Interviewer: The target is the RCK C-terminal domain of the uncharacterized transporter RB4869 from Rhodopirellula baltica: LQDTAEPVVDADRERRYVVVTSPEIYGRTLKELRLRSKYGVTIVRVQRHDVEFVPSARTRIEFGDGLVAVGEPDALAKIANAVGH

The starting nanobody, numbered sequentially along its chain, is: QVQLQESGGGLVQPGGSLRLSCAASGFTISDYLMSWVRQAPGEGREWVSYISPDGSEIYYADSVKGRFTIARDNVKNTLYLLMDSLKSDDTAVYYCARIAARGIYRSPSGLKFVWGQGTQVTVSS

The predicted pose of the binder on its target:
């Protein structure tokens, strides 16, 4: 097993990883996407190429970005469909 | 063992064409976001193209758009980069990269990059 342990942040909130491939998503800032207000999902880290950083509301999402998302399982499923895969 | 093996590089004149191949083993390429990356001597890495796991979303860097085509053959488990209208600025080592697994996952291991050994492309008059 490689990365087998994840801290439990909240009873109803989970952490998931998803990669951006949707043209409805890339090219927009996190502010424009409104993921927290629409879905209750917070993007806590972005992996871009082989660099990882903490995004801001002004961070523009690019094709191929790996998003580290935190939210309720149902909300995370909705974000996965919207983001790409 | 997960492995990527690039081939197809070589010396070509400006305006020429090449097809690079990347044979994958130990995993199924249609389950992953795949990419071609190049690095010229003394330069940083440039991410020239991506193809989504189902092949429906494709991205090209502005520097290669309209000249390069990313493609794959799921039966042969092989990724391709078709390069046309080559210029001296395209001289670089080209790497195939596995970027991320299809789906949504609980662990950062799905974002762990796998790289090939690279194949040299030289565009010279």
């Amino acid at each position: 097993l490689q990365d087998t342990a994840e801290p439990v942040v909240d009873a109803d909130r989970e952490r998931r990883y998803v990669v951006v491939t949707s043209p409805e998503i890339y090219g927009r800032t996190l502010k424009e996407l409104r993921l927290r207000s629409k879905y209750g999902v917070t993007i806590v880290r972005v992996q871009r190429h082989d660099v990882e950083f903490v995004p801001s509301a002004r961070t523009r999402i690019e094709f191929g970005d790996g998003l580290v998302a935190v939210g309720e399982p149902d909300a995370l499923a909705k974000i996965a469909n919207a983001v790409g895969h | 063992q997960v492995q990527l093996q690039e081939s197809g590089g070589g010396l070509v004149q400006p305006g020429g064409s090449l097809r690079l191949s990347c044979a994958a083993s130990g995993f199924t390429i249609s389950d992953y976001l795949m990419s071609w990356v190049r690095q010229a001597p003394g330069e940083g890495r440039e991410w020239v193209s991506y193809i989504s796991p189902d092949g429906s979303e494709i991205y090209y860097a502005d520097s290669v758009k309209g000249r390069f085509t990313i493609a794959r053959d799921n039966v042969k488990n092989t990724l391709y980069l078709l390069m046309d209208s080559l210029k001296s600025d395209d001289t670089a080592v080209y790497y195939c990269a596995r970027i991320a697994a299809r789906g949504i996952y609980r662990s950062p291991s799905g974002l762990k990059f796998v790289w090939g050994q690279g194949t040299q492309v030289t565009v010279s008059s």

Designer: Every structure and outcome here is predicted by a model, and none is measured.

Interviewer: Going by predicted binding, would I regret ordering I104Y in the binder's CDR3?

Designer: Probably; predicted binding gets worse than for the parent, the best design so far. Tyrosine replaces a branched aliphatic side chain with a larger ring and a hydroxyl. Neither version docks convincingly, so contacts can't explain the loss. I104 stays.

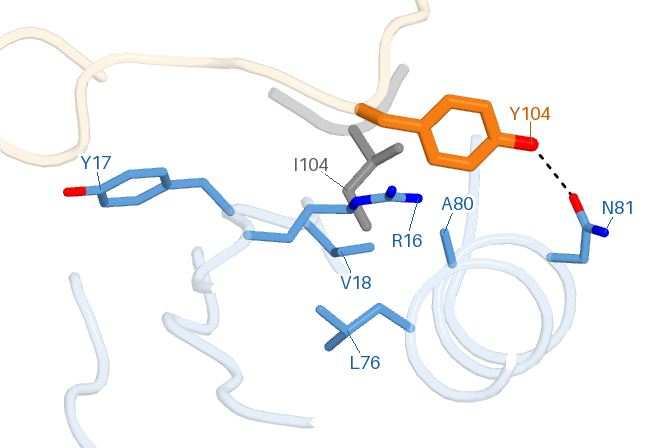
I104Y with target R16, Y17, L76 and A80, showing the old side chain in gray, the new one in orange and target residues in blue. Dashes in these pictures mark polar contacts in a single prediction; the text goes by what most predictions agree on, which may be fewer bonds.

Interviewer: Is Y50K, in CDR2, a predicted upgrade or downgrade?

Designer: Neither; it comes out as a sideways move. An aromatic ring gives way to a flexible, positively charged chain, but the binder's placement is uncertain with either. The parent keeps Y50.

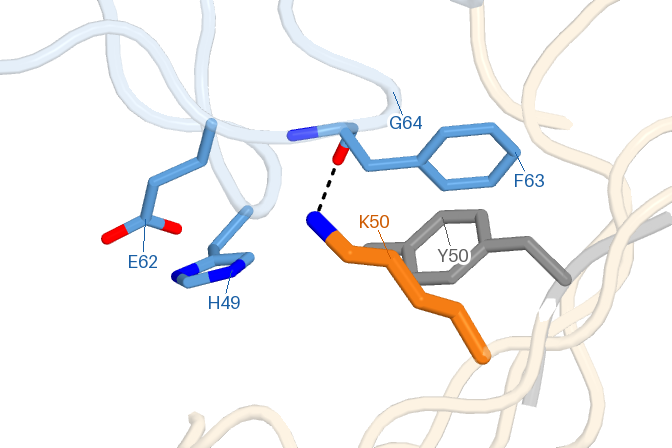
Y50K with target H49, E62, F63 and G64.

Interviewer: Is the target expected to be bound less tightly after G103N?

Designer: Yes, less tightly in the prediction, so G103 remains. Glycine allows backbone angles that most residues resist, and CDR3 may need that freedom. That is only a guess, since neither design has a reliable pose.

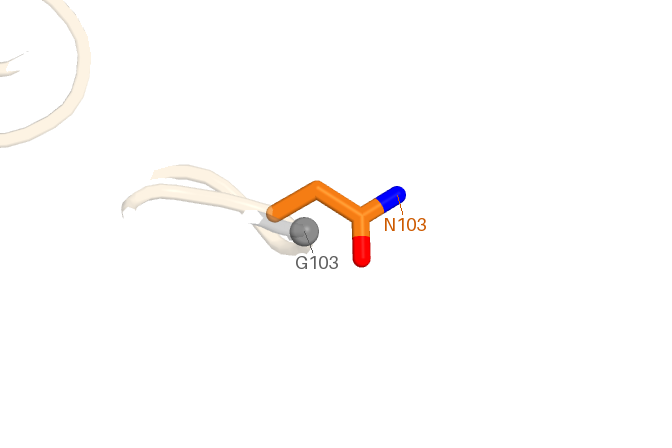
G103N, with the old binder laid onto the new pose and no target residue close enough to draw.

Interviewer: Is the P108L variant predicted to be a poorer binder than the parent?

Designer: No, it is modelled as an equivalent one, and it isn't adopted. Leucine removes proline's constraint on the CDR3 backbone, but the binder finds no settled position before or after, so this says little about the interface.

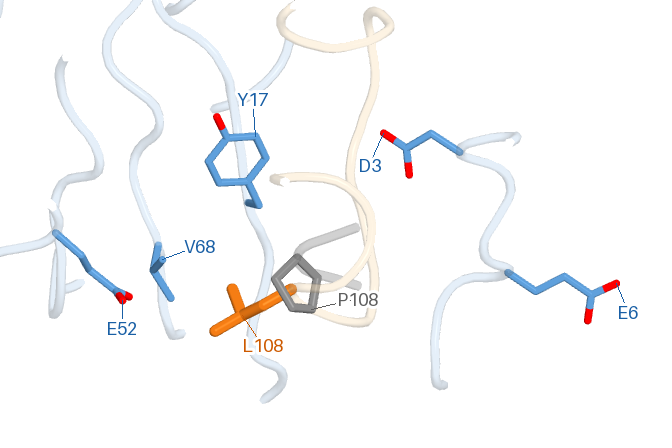
P108L with target D3, E6, Y17, E52 and V68.

Interviewer: Would the binding prediction make me regret Y105Q?

Designer: No, predicted binding improves, and this becomes the parent. The binder now docks with confidence. Its Q105, in CDR3, lies against target Y17, and their backbones share a hydrogen bond. Y17 belongs to a strand, so the loop appears to latch onto exposed strand backbone. That bond needs no particular side chain, but slender, neutral glutamine may be easier to accommodate beside it than tyrosine.

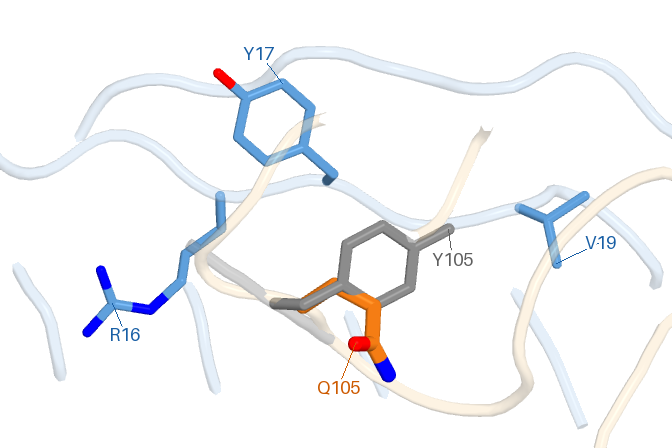
Y105Q with target R16, Y17 and V19.

Interviewer: Next door, is R106E an upgrade or a downgrade for modelled binding?

Designer: A large predicted downgrade. Binder R106 rests against target R16, placing two positive charges close together, so reversing one might look helpful. Yet with glutamate the pose becomes unreliable. Arginines can stack their flat ends despite their charge, and that packing may matter more than the repulsion. R106 stays.

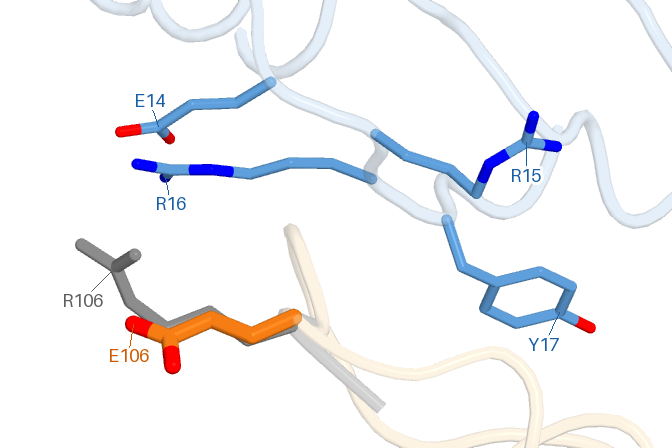
R106E with target E14, R15, R16 and Y17.

Interviewer: Does E57S loosen the predicted hold on the target?

Designer: No, the computed hold is tighter, and the substitution is carried forward. In CDR2, E57 touches target P23, F63 and H85, whereas serine touches only F63. Elsewhere, binder L33 gains contact with target V19, and binder L111 loses its packing against target Q47. A small, neutral residue may suit this fairly nonpolar patch better than a carboxylate, which is costly to shield from water.

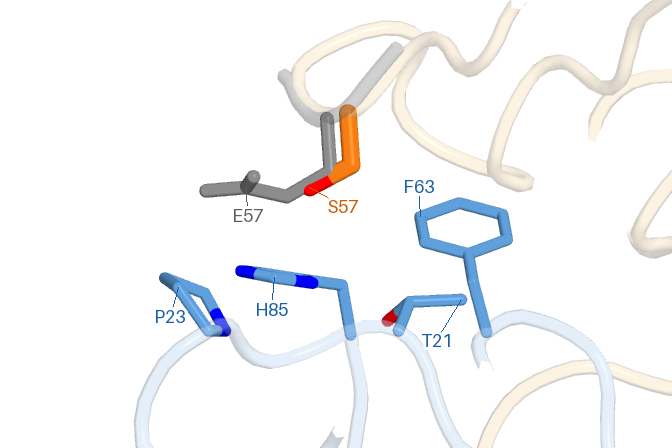
E57S with target T21, P23, F63 and H85.

Interviewer: Does S52R make a poorer binder than this new parent, as modelled?

Designer: Yes, a poorer one in the model, so S52 is retained. This CDR2 serine sits against target T21. Arginine hydrogen-bonds to the T21 backbone and reaches target H85, but the pose shifts. Binder L33, W47 and Y50 gain contacts with target H85, F63 and Y26, respectively. Meanwhile L33 leaves target V19, W47 leaves target H49, and the salt bridge from binder R45 to target D50 breaks. The new contacts apparently don't repay those losses.

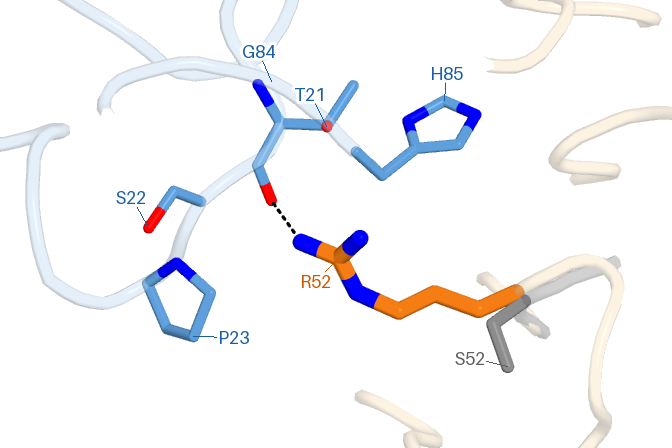
S52R with target T21, S22, P23 and H85, the old binder laid onto the new pose.

Interviewer: Is S109R an order I'd regret, as far as predicted binding goes?

Designer: Not really; predicted binding is about unchanged. Neither serine nor arginine makes a lasting target contact from this CDR3 position, which may explain the tolerance. Binder W47 and F113 both pick up contact with target D50, without evident benefit. The parent stays as it is.

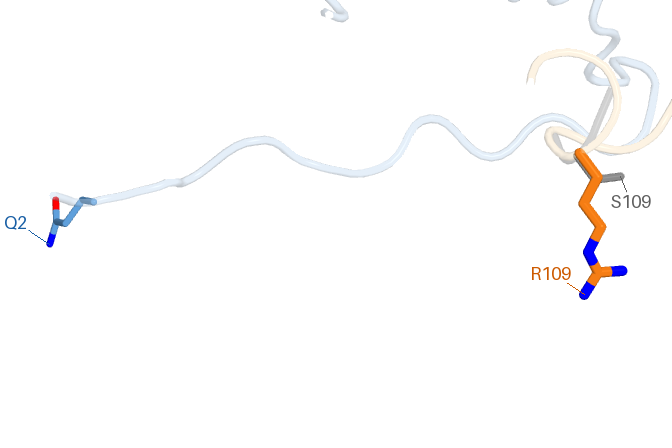
S109R with target Q2.

Interviewer: And I99L: a computed upgrade or downgrade?

Designer: A steep downgrade in computed binding, so I99 stays. This CDR3 isoleucine only grazes target G64, and leucine has no persistent contact. Binder W47 even gains a hydrogen bond to target H49, and binder L111 regains packing with target Q47. The contacts don't explain the drop. Perhaps isoleucine's branching near the backbone helps shape the loop.

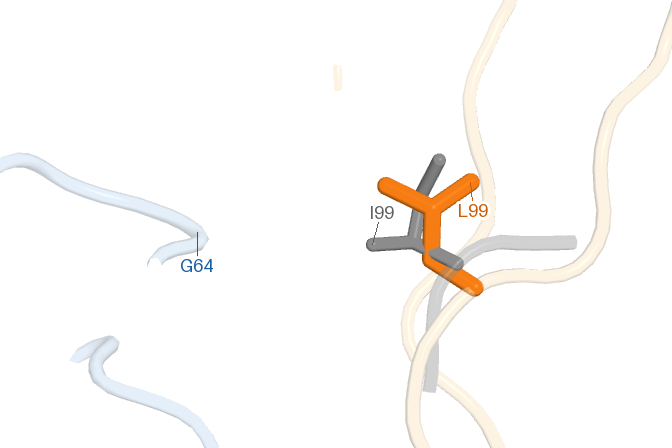
I99L with target G64.

Interviewer: Should I expect the target to be held less tightly after L33F, in CDR1?

Designer: Yes, the prediction is weaker binding. Leucine contacts target V19, while the larger phenylalanine meets target T21 and H85 instead, and the binder shifts. Binder L111 gains target V18 and Q47, and binder F113 gains V19. However, binder W47, S52 and S57 lose target H49, T21 and F63, respectively. The ring seems too bulky for the parent's arrangement, and L33 is kept.

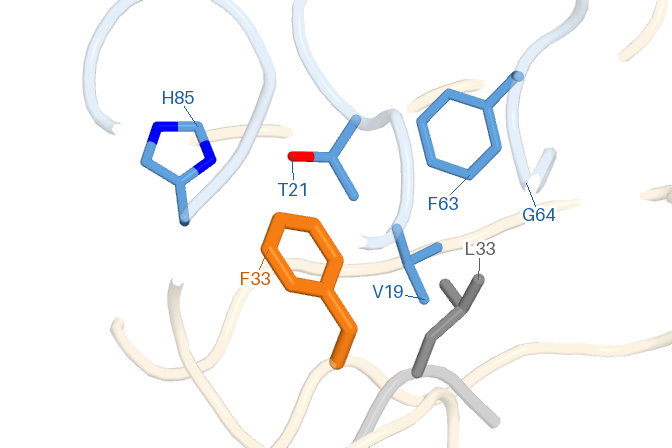
L33F with target V19, T21, F63 and H85.

Interviewer: Q105Y restores the starting residue. Is that a poorer predicted binder than the parent?

Designer: Yes, it is predicted to be far poorer. With S57 present, tyrosine keeps both the backbone hydrogen bond and the packing with target Y17, so the contacts don't account for the gap. Still, glutamine beats tyrosine whether binder position 57 holds glutamate or serine. Q105 remains.

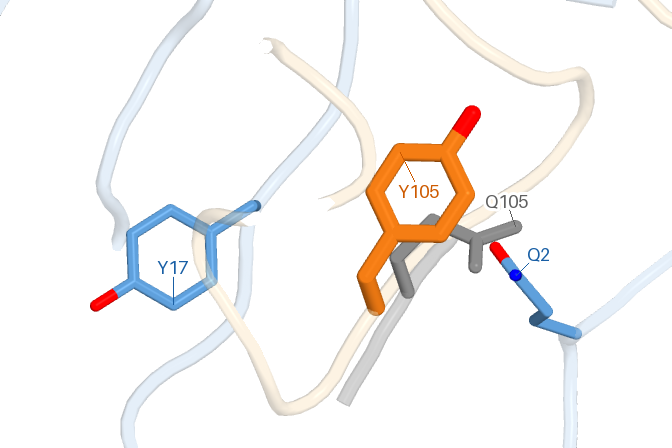
Q105Y with target Q2 and Y17.

Interviewer: Would I regret ordering Q105E, judging by the prediction?

Designer: Very probably; predicted binding gets much worse, and Q105 stays. Glutamine's contacts with target Y17 give way to an uncertain pose. Glutamate has nearly the same shape, so being slimmer than tyrosine isn't enough. The likely trouble is the negative charge or the loss of the amide's hydrogen-bond donor.

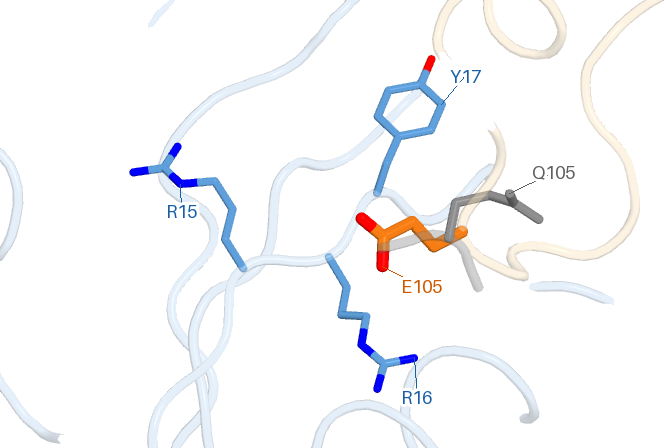
Q105E with target R15, R16 and Y17.

Interviewer: Does S107L move modelled binding up or down?

Designer: Far down, in the model. This CDR3 serine only brushes target Y17, yet with leucine the binder has no dependable placement. There may be too little room for leucine, or serine's hydroxyl may support the loop's shape. The parent keeps S107.

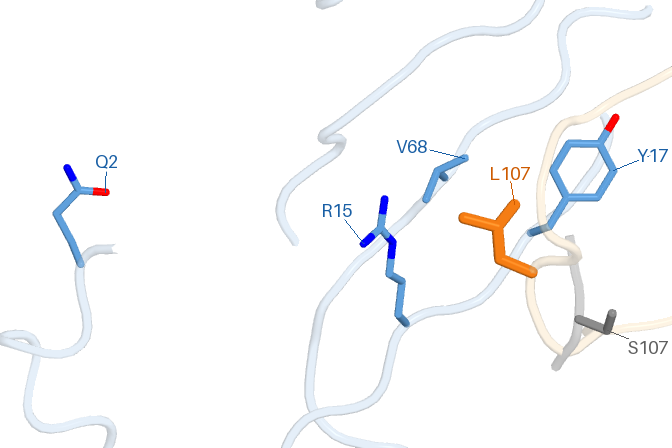
S107L with target Q2, R15, Y17 and V68.

Interviewer: Will the predicted grip be weaker after R106F?

Designer: Yes, it is predicted to be much weaker. In this parent, binder R106 forms a salt bridge with target E14 as well as lying against target R16. Phenylalanine offers a flat face but no charge, and the docking becomes doubtful. Together with R106E, this suggests the site favors arginine's combination of reach and positive charge. R106 is retained.

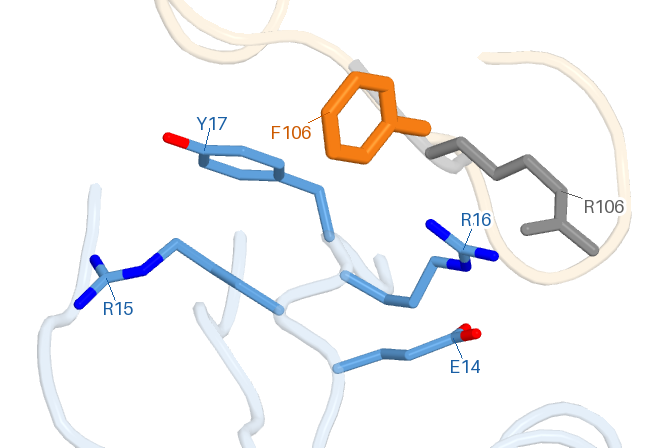
R106F with target E14, R15, R16 and Y17.

Interviewer: Is the P53W variant expected to bind more poorly than the parent?

Designer: No, it is a far better predicted binder and becomes the parent. Proline at this CDR2 position makes no consistent target contact, whereas tryptophan reaches both target V19 and H85. Binder S52 loses its contact with target T21. The broad indole ring plausibly covers surface that proline leaves exposed, though freeing the backbone could also contribute. Touching H85 is evidently not sufficient, since the R52 and F33 variants do that too.

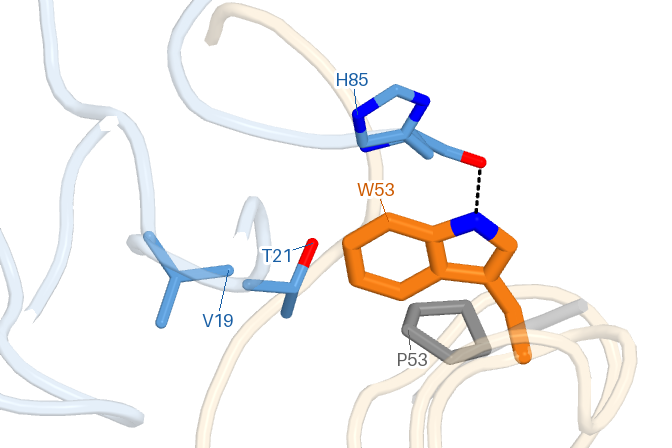
P53W with target V19, T21 and H85.

Interviewer: On this parent, is P108L something the binding prediction would have me regret?

Designer: Very likely; predicted binding is much worse, so P108 stays. Both residues lie against target Y17, and binder S57 adds a hydrogen bond to the backbone of target T21, so lost contacts aren't the explanation. Proline's rigidity may help hold CDR3 in its bound shape. The same substitution is neutral in the earlier trial, perhaps because that parent has no settled pose to disturb.

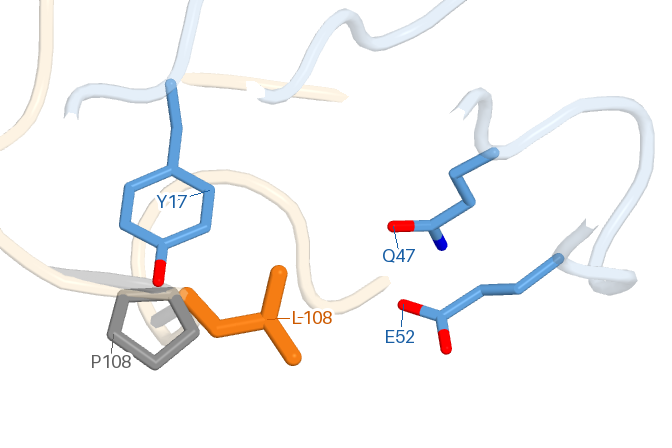
P108L with target Y17, Q47 and E52.

Interviewer: Which design ranks highest overall?

Designer: The one carrying P53W+E57S+Y105Q, which has a confidently modelled interface and far better predicted binding than the start: QVQLQESGGGLVQPGGSLRLSCAASGFTISDYLMSWVRQAPGEGREWVSYISWDGSSIYYADSVKGRFTIARDNVKNTLYLLMDSLKSDDTAVYYCARIAARGIQRSPSGLKFVWGQGTQVTVSS

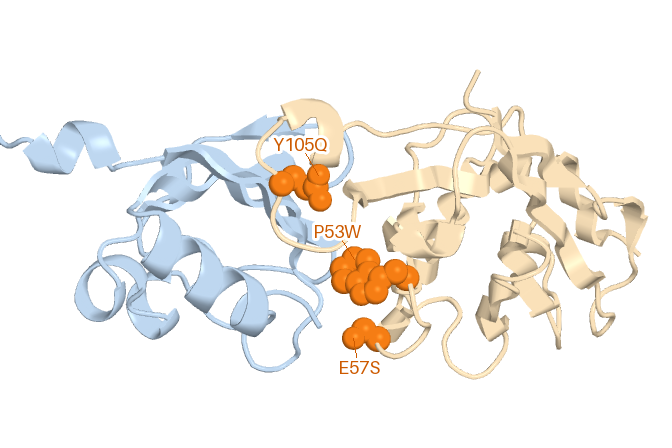
The whole final complex, with the target in pale blue, the binder in pale orange and the side chains of P53W+E57S+Y105Q as orange spheres.

Interviewer: What does this target want from a binder?

Designer: The predictions favor a CDR3 fitted along the target strand from E14 to V19. Neutral binder Q105 bonds to the backbone of target Y17, and positive binder R106 pairs with target E14 while resting on R16. Nonpolar side chains flank them: binder I104 meets target R16 and the helix residues L76 and A80, binder P108 and L111 meet Y17, and binder A100 meets V19.

Beside that, they favor a large aromatic at binder position 53 over target V19 and H85, and a moderately sized aliphatic at 33 against target V19, T21 and F63. Binder Y50, Y59 and a small, neutral residue at 57 gather around F63. The target's H49 and D50 loop takes a salt bridge from framework R45 and aromatic packing from binder W47 and F113.

They disfavor arginine at binder position 52 and phenylalanine at 33, both of which shift the pose, along with tyrosine or glutamate at 105 and glutamate or phenylalanine at 106. They also favor keeping I99, S107 and P108, where leucine is very costly even though the first two hardly reach the target.